# A nanobody against a methyltransferase domain

The surface this nanobody covers is a patchwork of helices and loops, where aromatic and aliphatic side chains lie beside serines and charged groups. It belongs to a methyltransferase type 11 domain-containing protein from Chromobacteriaceae.

Target sequence: MLSNSVATFSLYSDLYARFRPAYPEALYQWLLPQCSEYERAWDCATGNGQTAVRLGDSFARVDATDISSAQLGQAEAHNQVYYRECPAEVTPFDDASFDLITVSQALHWFHFPSFWPEVGRVLKPGGVFAAWGYHLCRVSPEVDRAAAILTSIIEPFWSSRCQILWDGYSTAGCPLPALETPELAIECDWTLEQYLGFLNTLSASKLCKQTLGEHVLDDASGRIARAWGDGEQPRRVGMPLSLLVARRPLS

Starting nanobody: QVQLVETGGGLVQPGGSLRLSCTASGYAVSENMMNWVRQAPGKGLEWLSGITARGGEAYYVDSVKGRFTISRDNAKNTLYLQMNSLQPDDTAVYFCARAEYGMFDVGYGYWGQGTQVTVSS

All structures and binding changes described here come from computation, and none from measurement. Numbering is sequential along each chain and follows no antibody scheme. Each variant is built from and compared with the template, the best design so far. Substitutions are always in the binder, whose variable loops are CDR1, CDR2 and CDR3.

## 1. E31D/N32D

In CDR1, E31 forms a salt bridge with target R161 and backbone hydrogen bonds with target S159 and S160. Binder N32 also bonds to S159. What happens when both become aspartate?

Prediction: By the model, the variant is far less likely to bind. It has no reliable pose, so contacts cannot explain the drop.

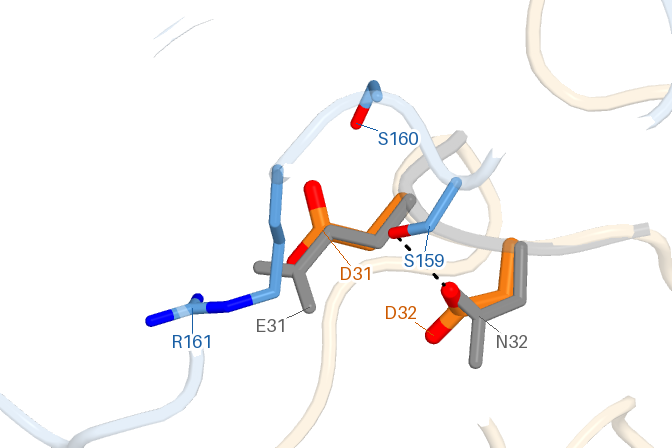
E31D/N32D beside target S159, S160 and R161, with old side chains gray, new ones orange and target residues blue. The close-ups each come from a single predicted structure, whose polar contacts are dashed; the text counts only contacts that most of the models share.

## 2. F104I/G109F

In CDR3, F104 rests against target Y16, F198, T201 and L202, while G109 grazes target A7. What follows from removing one ring and adding another?

Prediction: The variant is inferior by the score, and its placement is uncertain. Isoleucine may fill the ring's space poorly, though G109F could also contribute.

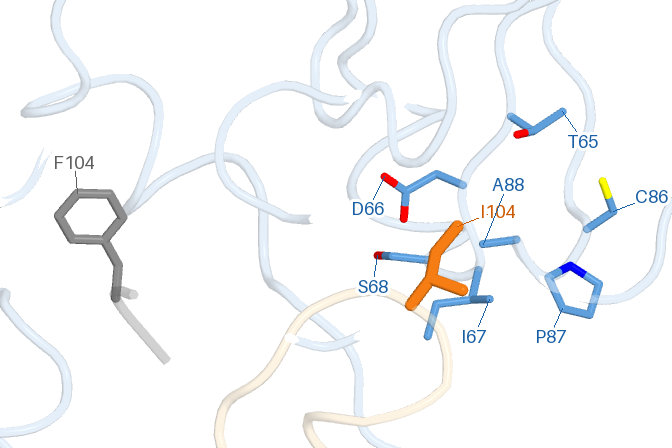
F104I overlaid on the template pose, with target T65 to S68 and C86 to A88.

## 3. F104L/D105P

Binder F104 also hydrogen-bonds through its backbone to target K206, and its neighbor D105 touches target F9. How do leucine and proline fare here?

Prediction: Binding becomes much less likely in the model, which finds no dependable pose. Proline restricts the backbone and may distort a loop that has also lost a ring.

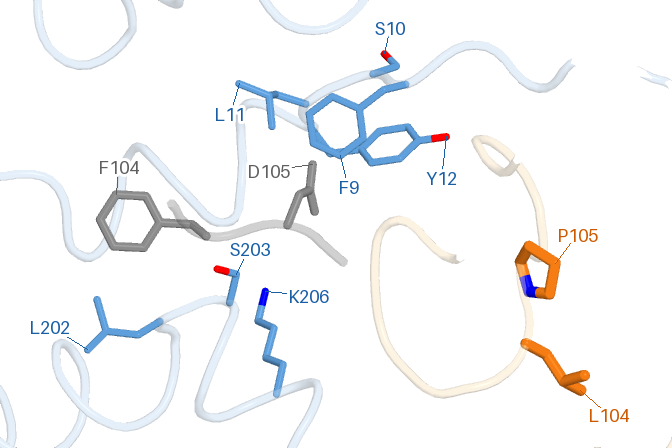
F104L/D105P overlaid on the template pose, with target F9, Y12, L202 and K206.

## 4. D105V/Y108F

Binder D105 lies against target F9, and Y108 brushes target L207 and Q210. What does making both less polar do?

Prediction: The score rates this pair inferior. Without a trustworthy pose, the effects of the lost charge and the lost hydroxyl remain unclear.

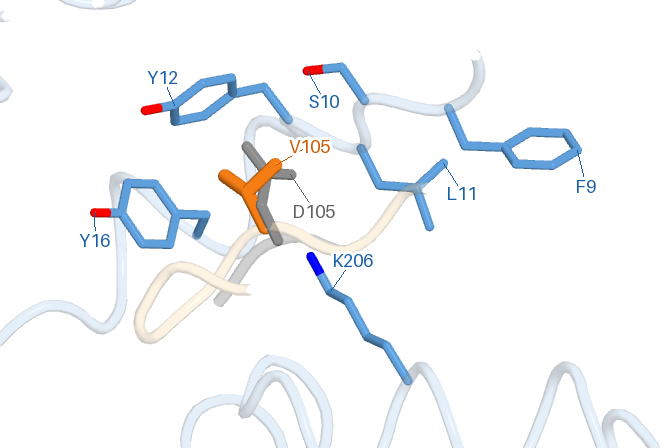
D105V with target F9, Y12, Y16 and K206.

## 5. S30N/M33F

In CDR1, S30 just reaches target S160, while M33 sits against target F157, L207 and T211. What comes of enlarging both?

Prediction: The variant is about as likely to bind, by the model, and the template stays. The pose differs, however: F33 meets target I67, E85 and P87, and N30 has no consistent partner. Similar scores can evidently hide different interfaces.

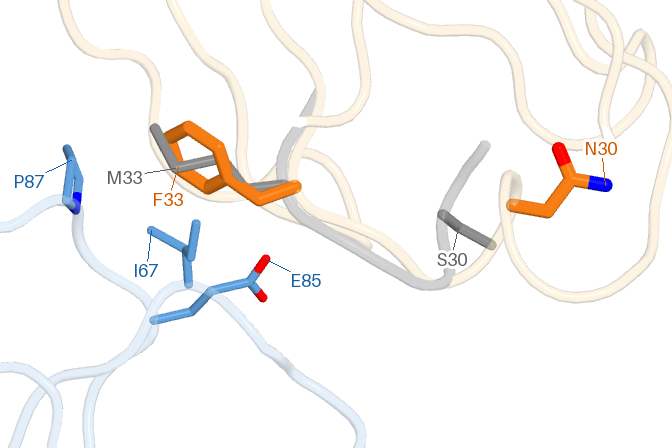
S30N/M33F with target I67, E85 and P87, the template overlaid on the variant's pose.

## 6. D105G/Y108G

Binder D105 contacts target F9, and Y108 lightly touches target L207 and Q210. What if both side chains are removed?

Prediction: The result is far inferior by the score and cannot be placed reliably. Two more glycines may leave CDR3 too flexible to hold its shape.

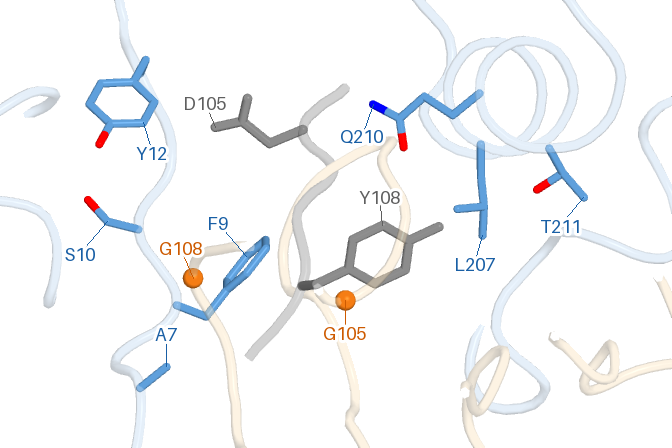
D105G/Y108G overlaid on the template pose, with target F9, L207 and Q210.

## 7. E57V/G107S

In CDR2, E57 leans on target P156, while G107 in CDR3 makes no lasting contact. How do valine and serine compare?

Prediction: The model finds this variant more likely to bind, and it becomes the template. V57 keeps the P156 contact, S107 skims target F9 and L11, and binder V106 loses its contact with target K206. A nonpolar side chain plausibly suits the proline ring better than glutamate does, but serine might also steady CDR3.

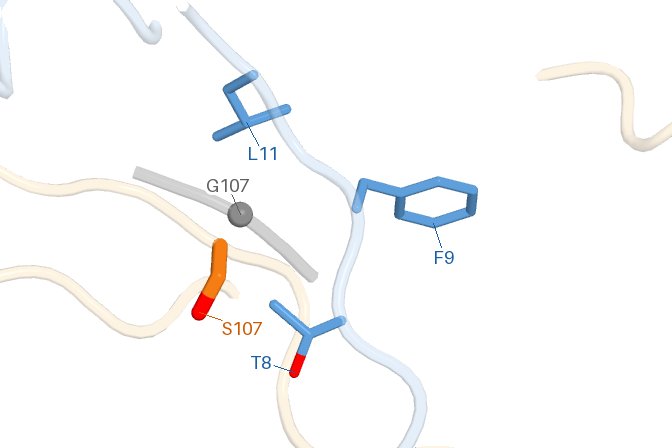
G107S with target T8, F9 and L11.

## 8. V57L/Y108F

In this template, V57 touches target P156, and Y108 lies against target F9 and L207. What is the effect of lengthening the first and removing the second's hydroxyl?

Prediction: Superior by the score, this variant becomes the template. Both positions keep their contacts, and F108 adds a backbone-to-backbone hydrogen bond with target A7. That bond or leucine's longer reach may help. Y108F also appears in the inferior variant 4, so it is no guarantee of a gain.

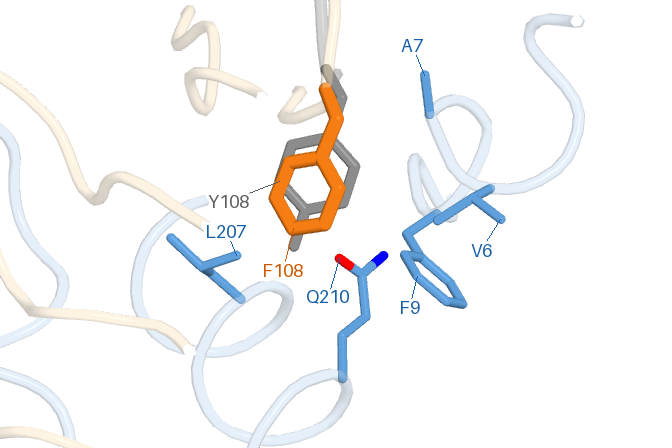
Y108F with target A7, F9 and L207.

## 9. R54D/F104G

In CDR2, R54 forms a salt bridge with target E155, hydrogen-bonds to Q163 and contacts P156, W158 and W166. Binder F104 nestles against target Y16, F198 and L202. What do aspartate and glycine do here?

Prediction: Modelled binding is far less likely, with no convincing pose. Aspartate probably repels E155 and glycine would vacate a hydrophobic patch, but their shares cannot be separated.

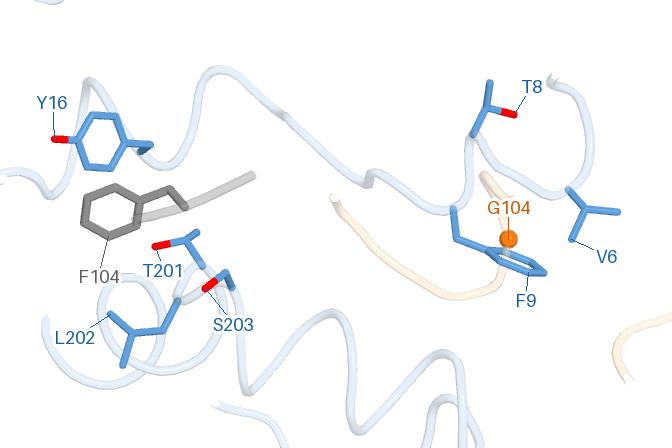
F104G overlaid on the template pose, with target F9, Y16, T201 and L202.

## 10. V106A/S107G

Binder V106 touches target S203 and L207, while S107 now has no regular partner. What happens when both shrink?

Prediction: By the score, the variant is greatly inferior. A106 keeps valine's partners, yet binder D105 leaves target Y12 and F108 leaves target L207. The smaller residues may support the surrounding loop less well.

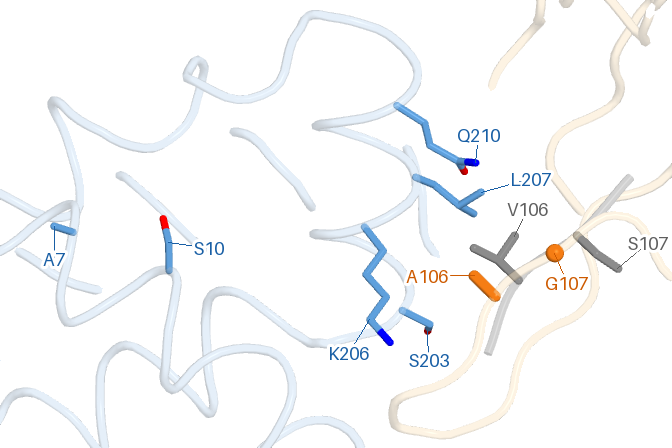
V106A/S107G with target S203, K206 and L207.

## 11. Y59R/F104Y

In CDR2, Y59 covers target F157, T211 and L212, while binder F104 meets target Y16, F198 and L202. How are an added charge and hydroxyl received?

Prediction: The model makes binding far less likely and leaves the pose unresolved. Both substitutions bring polar groups to largely nonpolar surfaces, which may be costly.

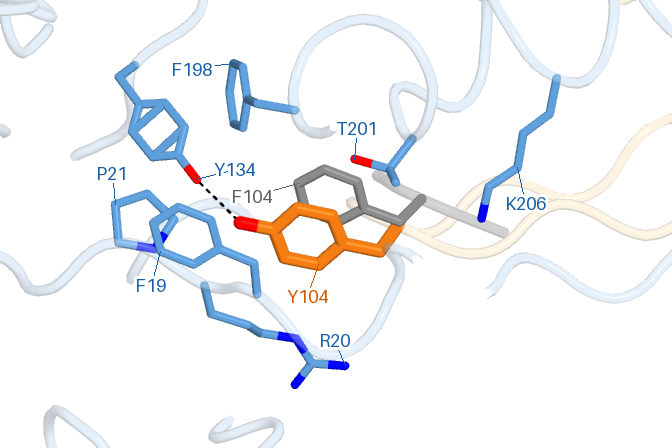
F104Y with target R20, Y134, F198 and T201.

## 12. T52L/D105L

In CDR2, T52 sits against target P156 and F157, and binder D105 now contacts target Y12. What does leucine at both positions bring?

Prediction: This variant scores as far inferior, with no secure placement. Leucine might crowd position 52, or the loop may prefer aspartate at 105.

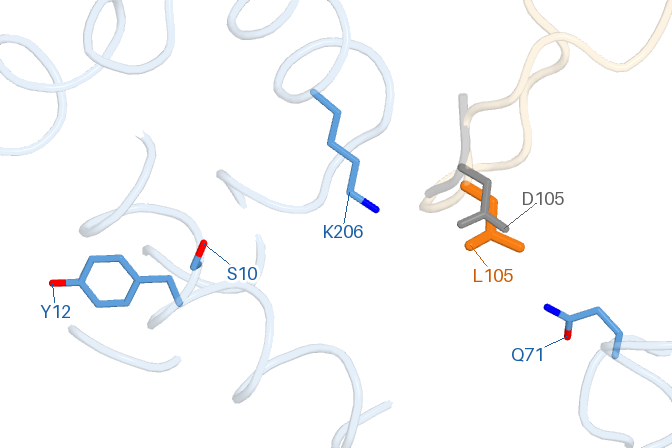
D105L with target S10, Y12, Q71 and K206.

## 13. T52V/V106N

Binder T52 adjoins target P156 and F157, and V106 adjoins target S203 and L207. What if the first turns nonpolar and the second polar?

Prediction: It is much less likely to bind, by the model. V52 keeps its partners, but N106 shifts to target F9, and binder A99 reaches L207. Binder L57 and Y101 lose their packing with target P156 and F157, respectively, and M103 loses a hydrogen bond to target S203. Asparagine may suit the L207 surface poorly, although T52V could share the blame.

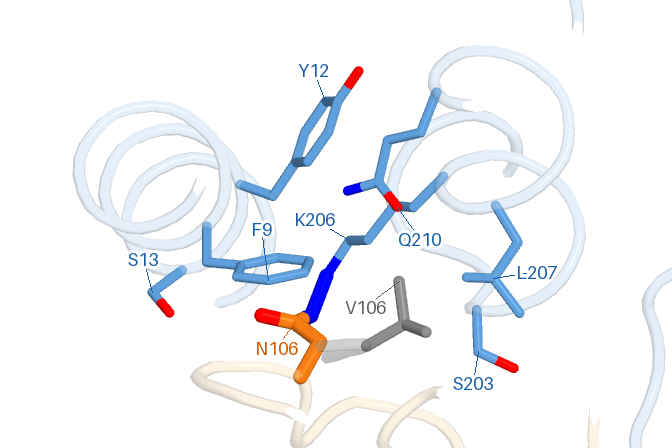
V106N with target F9, S203 and L207.

## 14. E31D/N32D

Binder E31 still pairs with target R161, and N32 still bonds to target S159. How do the substitutions of variant 1 fare on this template?

Prediction: They are inferior by the score. The salt bridge and the S159 bond survive, and binder S30 and D105 gain hydrogen bonds to target S160 and Q71, respectively. Meanwhile, binder Y101 stops packing against target F157, and D105 leaves target Y12. These losses may outweigh the new bonds, but the contacts give no clear explanation.

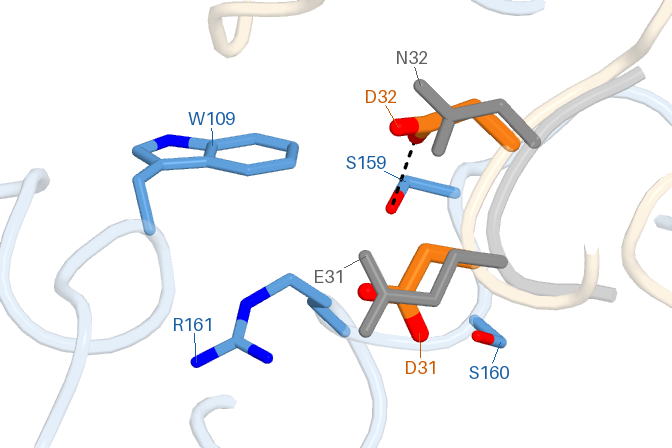
E31D/N32D with target W109, S159, S160 and R161.

## 15. Y101L/F104R

In CDR3, Y101 touches target W109, F157, W158, S159 and L207 and hydrogen-bonds to the F157 backbone. Binder F104 rests on target Y16, F198 and L202. What follows from replacing both rings?

Prediction: The model judges the variant less likely to bind. L101 reaches only target S159, S203 and L207, while R104 touches target Q71 and comes near the positive R20. Binder G102 and M103 lose their backbone bonds to S203. Lost aromatic packing and charge repulsion are both plausible causes.

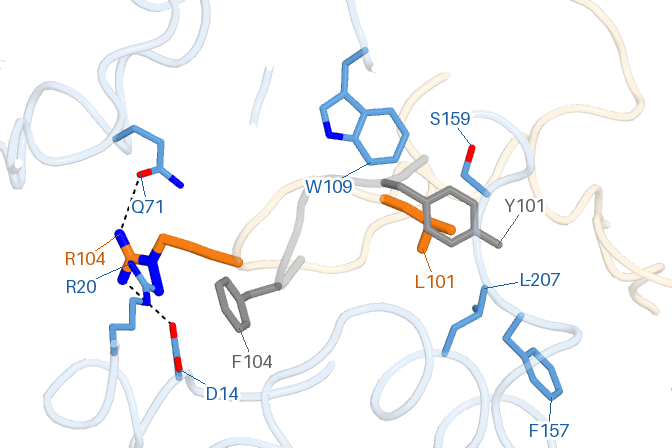
Y101L/F104R with target R20, Q71, F157, S159 and L207.

## 16. R54S/V106D

Binder R54 engages target E155, P156, W158, Q163 and W166, while V106 contacts target S203 and L207. What results from serine and aspartate?

Prediction: The score marks the variant as far inferior, and no clear pose emerges. Serine cannot form the salt bridge, and a charge beside L207 is probably unfavorable.

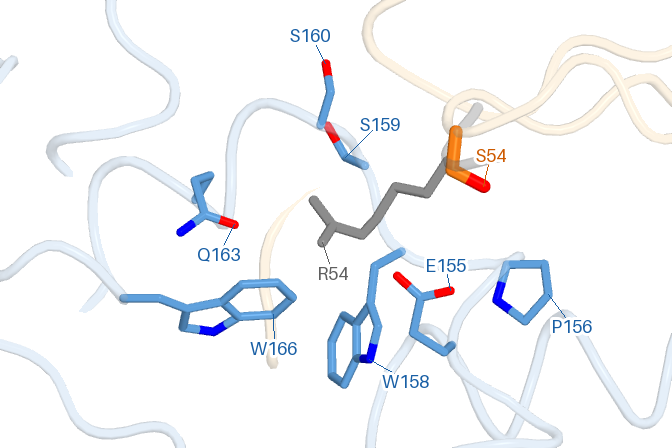
R54S with target E155, P156, W158, Q163 and W166.

## The design and its interface

The best design is variant 8, which carries E57L/G107S/Y108F relative to the start. By the model it is far more likely to bind than the starting nanobody, and its interface is predicted with moderate confidence.

Final nanobody: QVQLVETGGGLVQPGGSLRLSCTASGYAVSENMMNWVRQAPGKGLEWLSGITARGGLAYYVDSVKGRFTISRDNAKNTLYLQMNSLQPDDTAVYFCARAEYGMFDVSFGYWGQGTQVTVSS

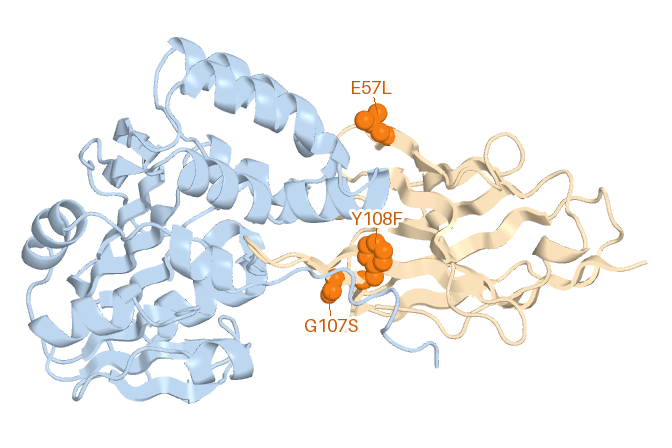
The whole final complex, with the target pale blue, the binder pale orange and the E57L/G107S/Y108F side chains as orange spheres.

The predictions favor a CDR3 with tyrosine at 101 against target F157 and W158, phenylalanine at 104 against target Y16, F198 and L202, and valine at 106 beside target L207. The backbone of binder G102 and M103 bonds to target S203, and aspartate at 105 contacts target Y12. Serine at 107 and phenylalanine at 108 are favored in combination with an aliphatic residue at 57, next to target P156.

In CDR1 and CDR2, the favored design pairs E31 with target R161 and R54 with target E155. Binder N32 hydrogen-bonds to target S159, while M33, T52 and Y59 surround target F157.

Because every variant changes two positions, preferences at any single one are inferences. With that limit, the predictions argue against replacing binder R54, F104 or D105, making 106 smaller or polar, adding glycines to CDR3, or placing aspartate at both 31 and 32.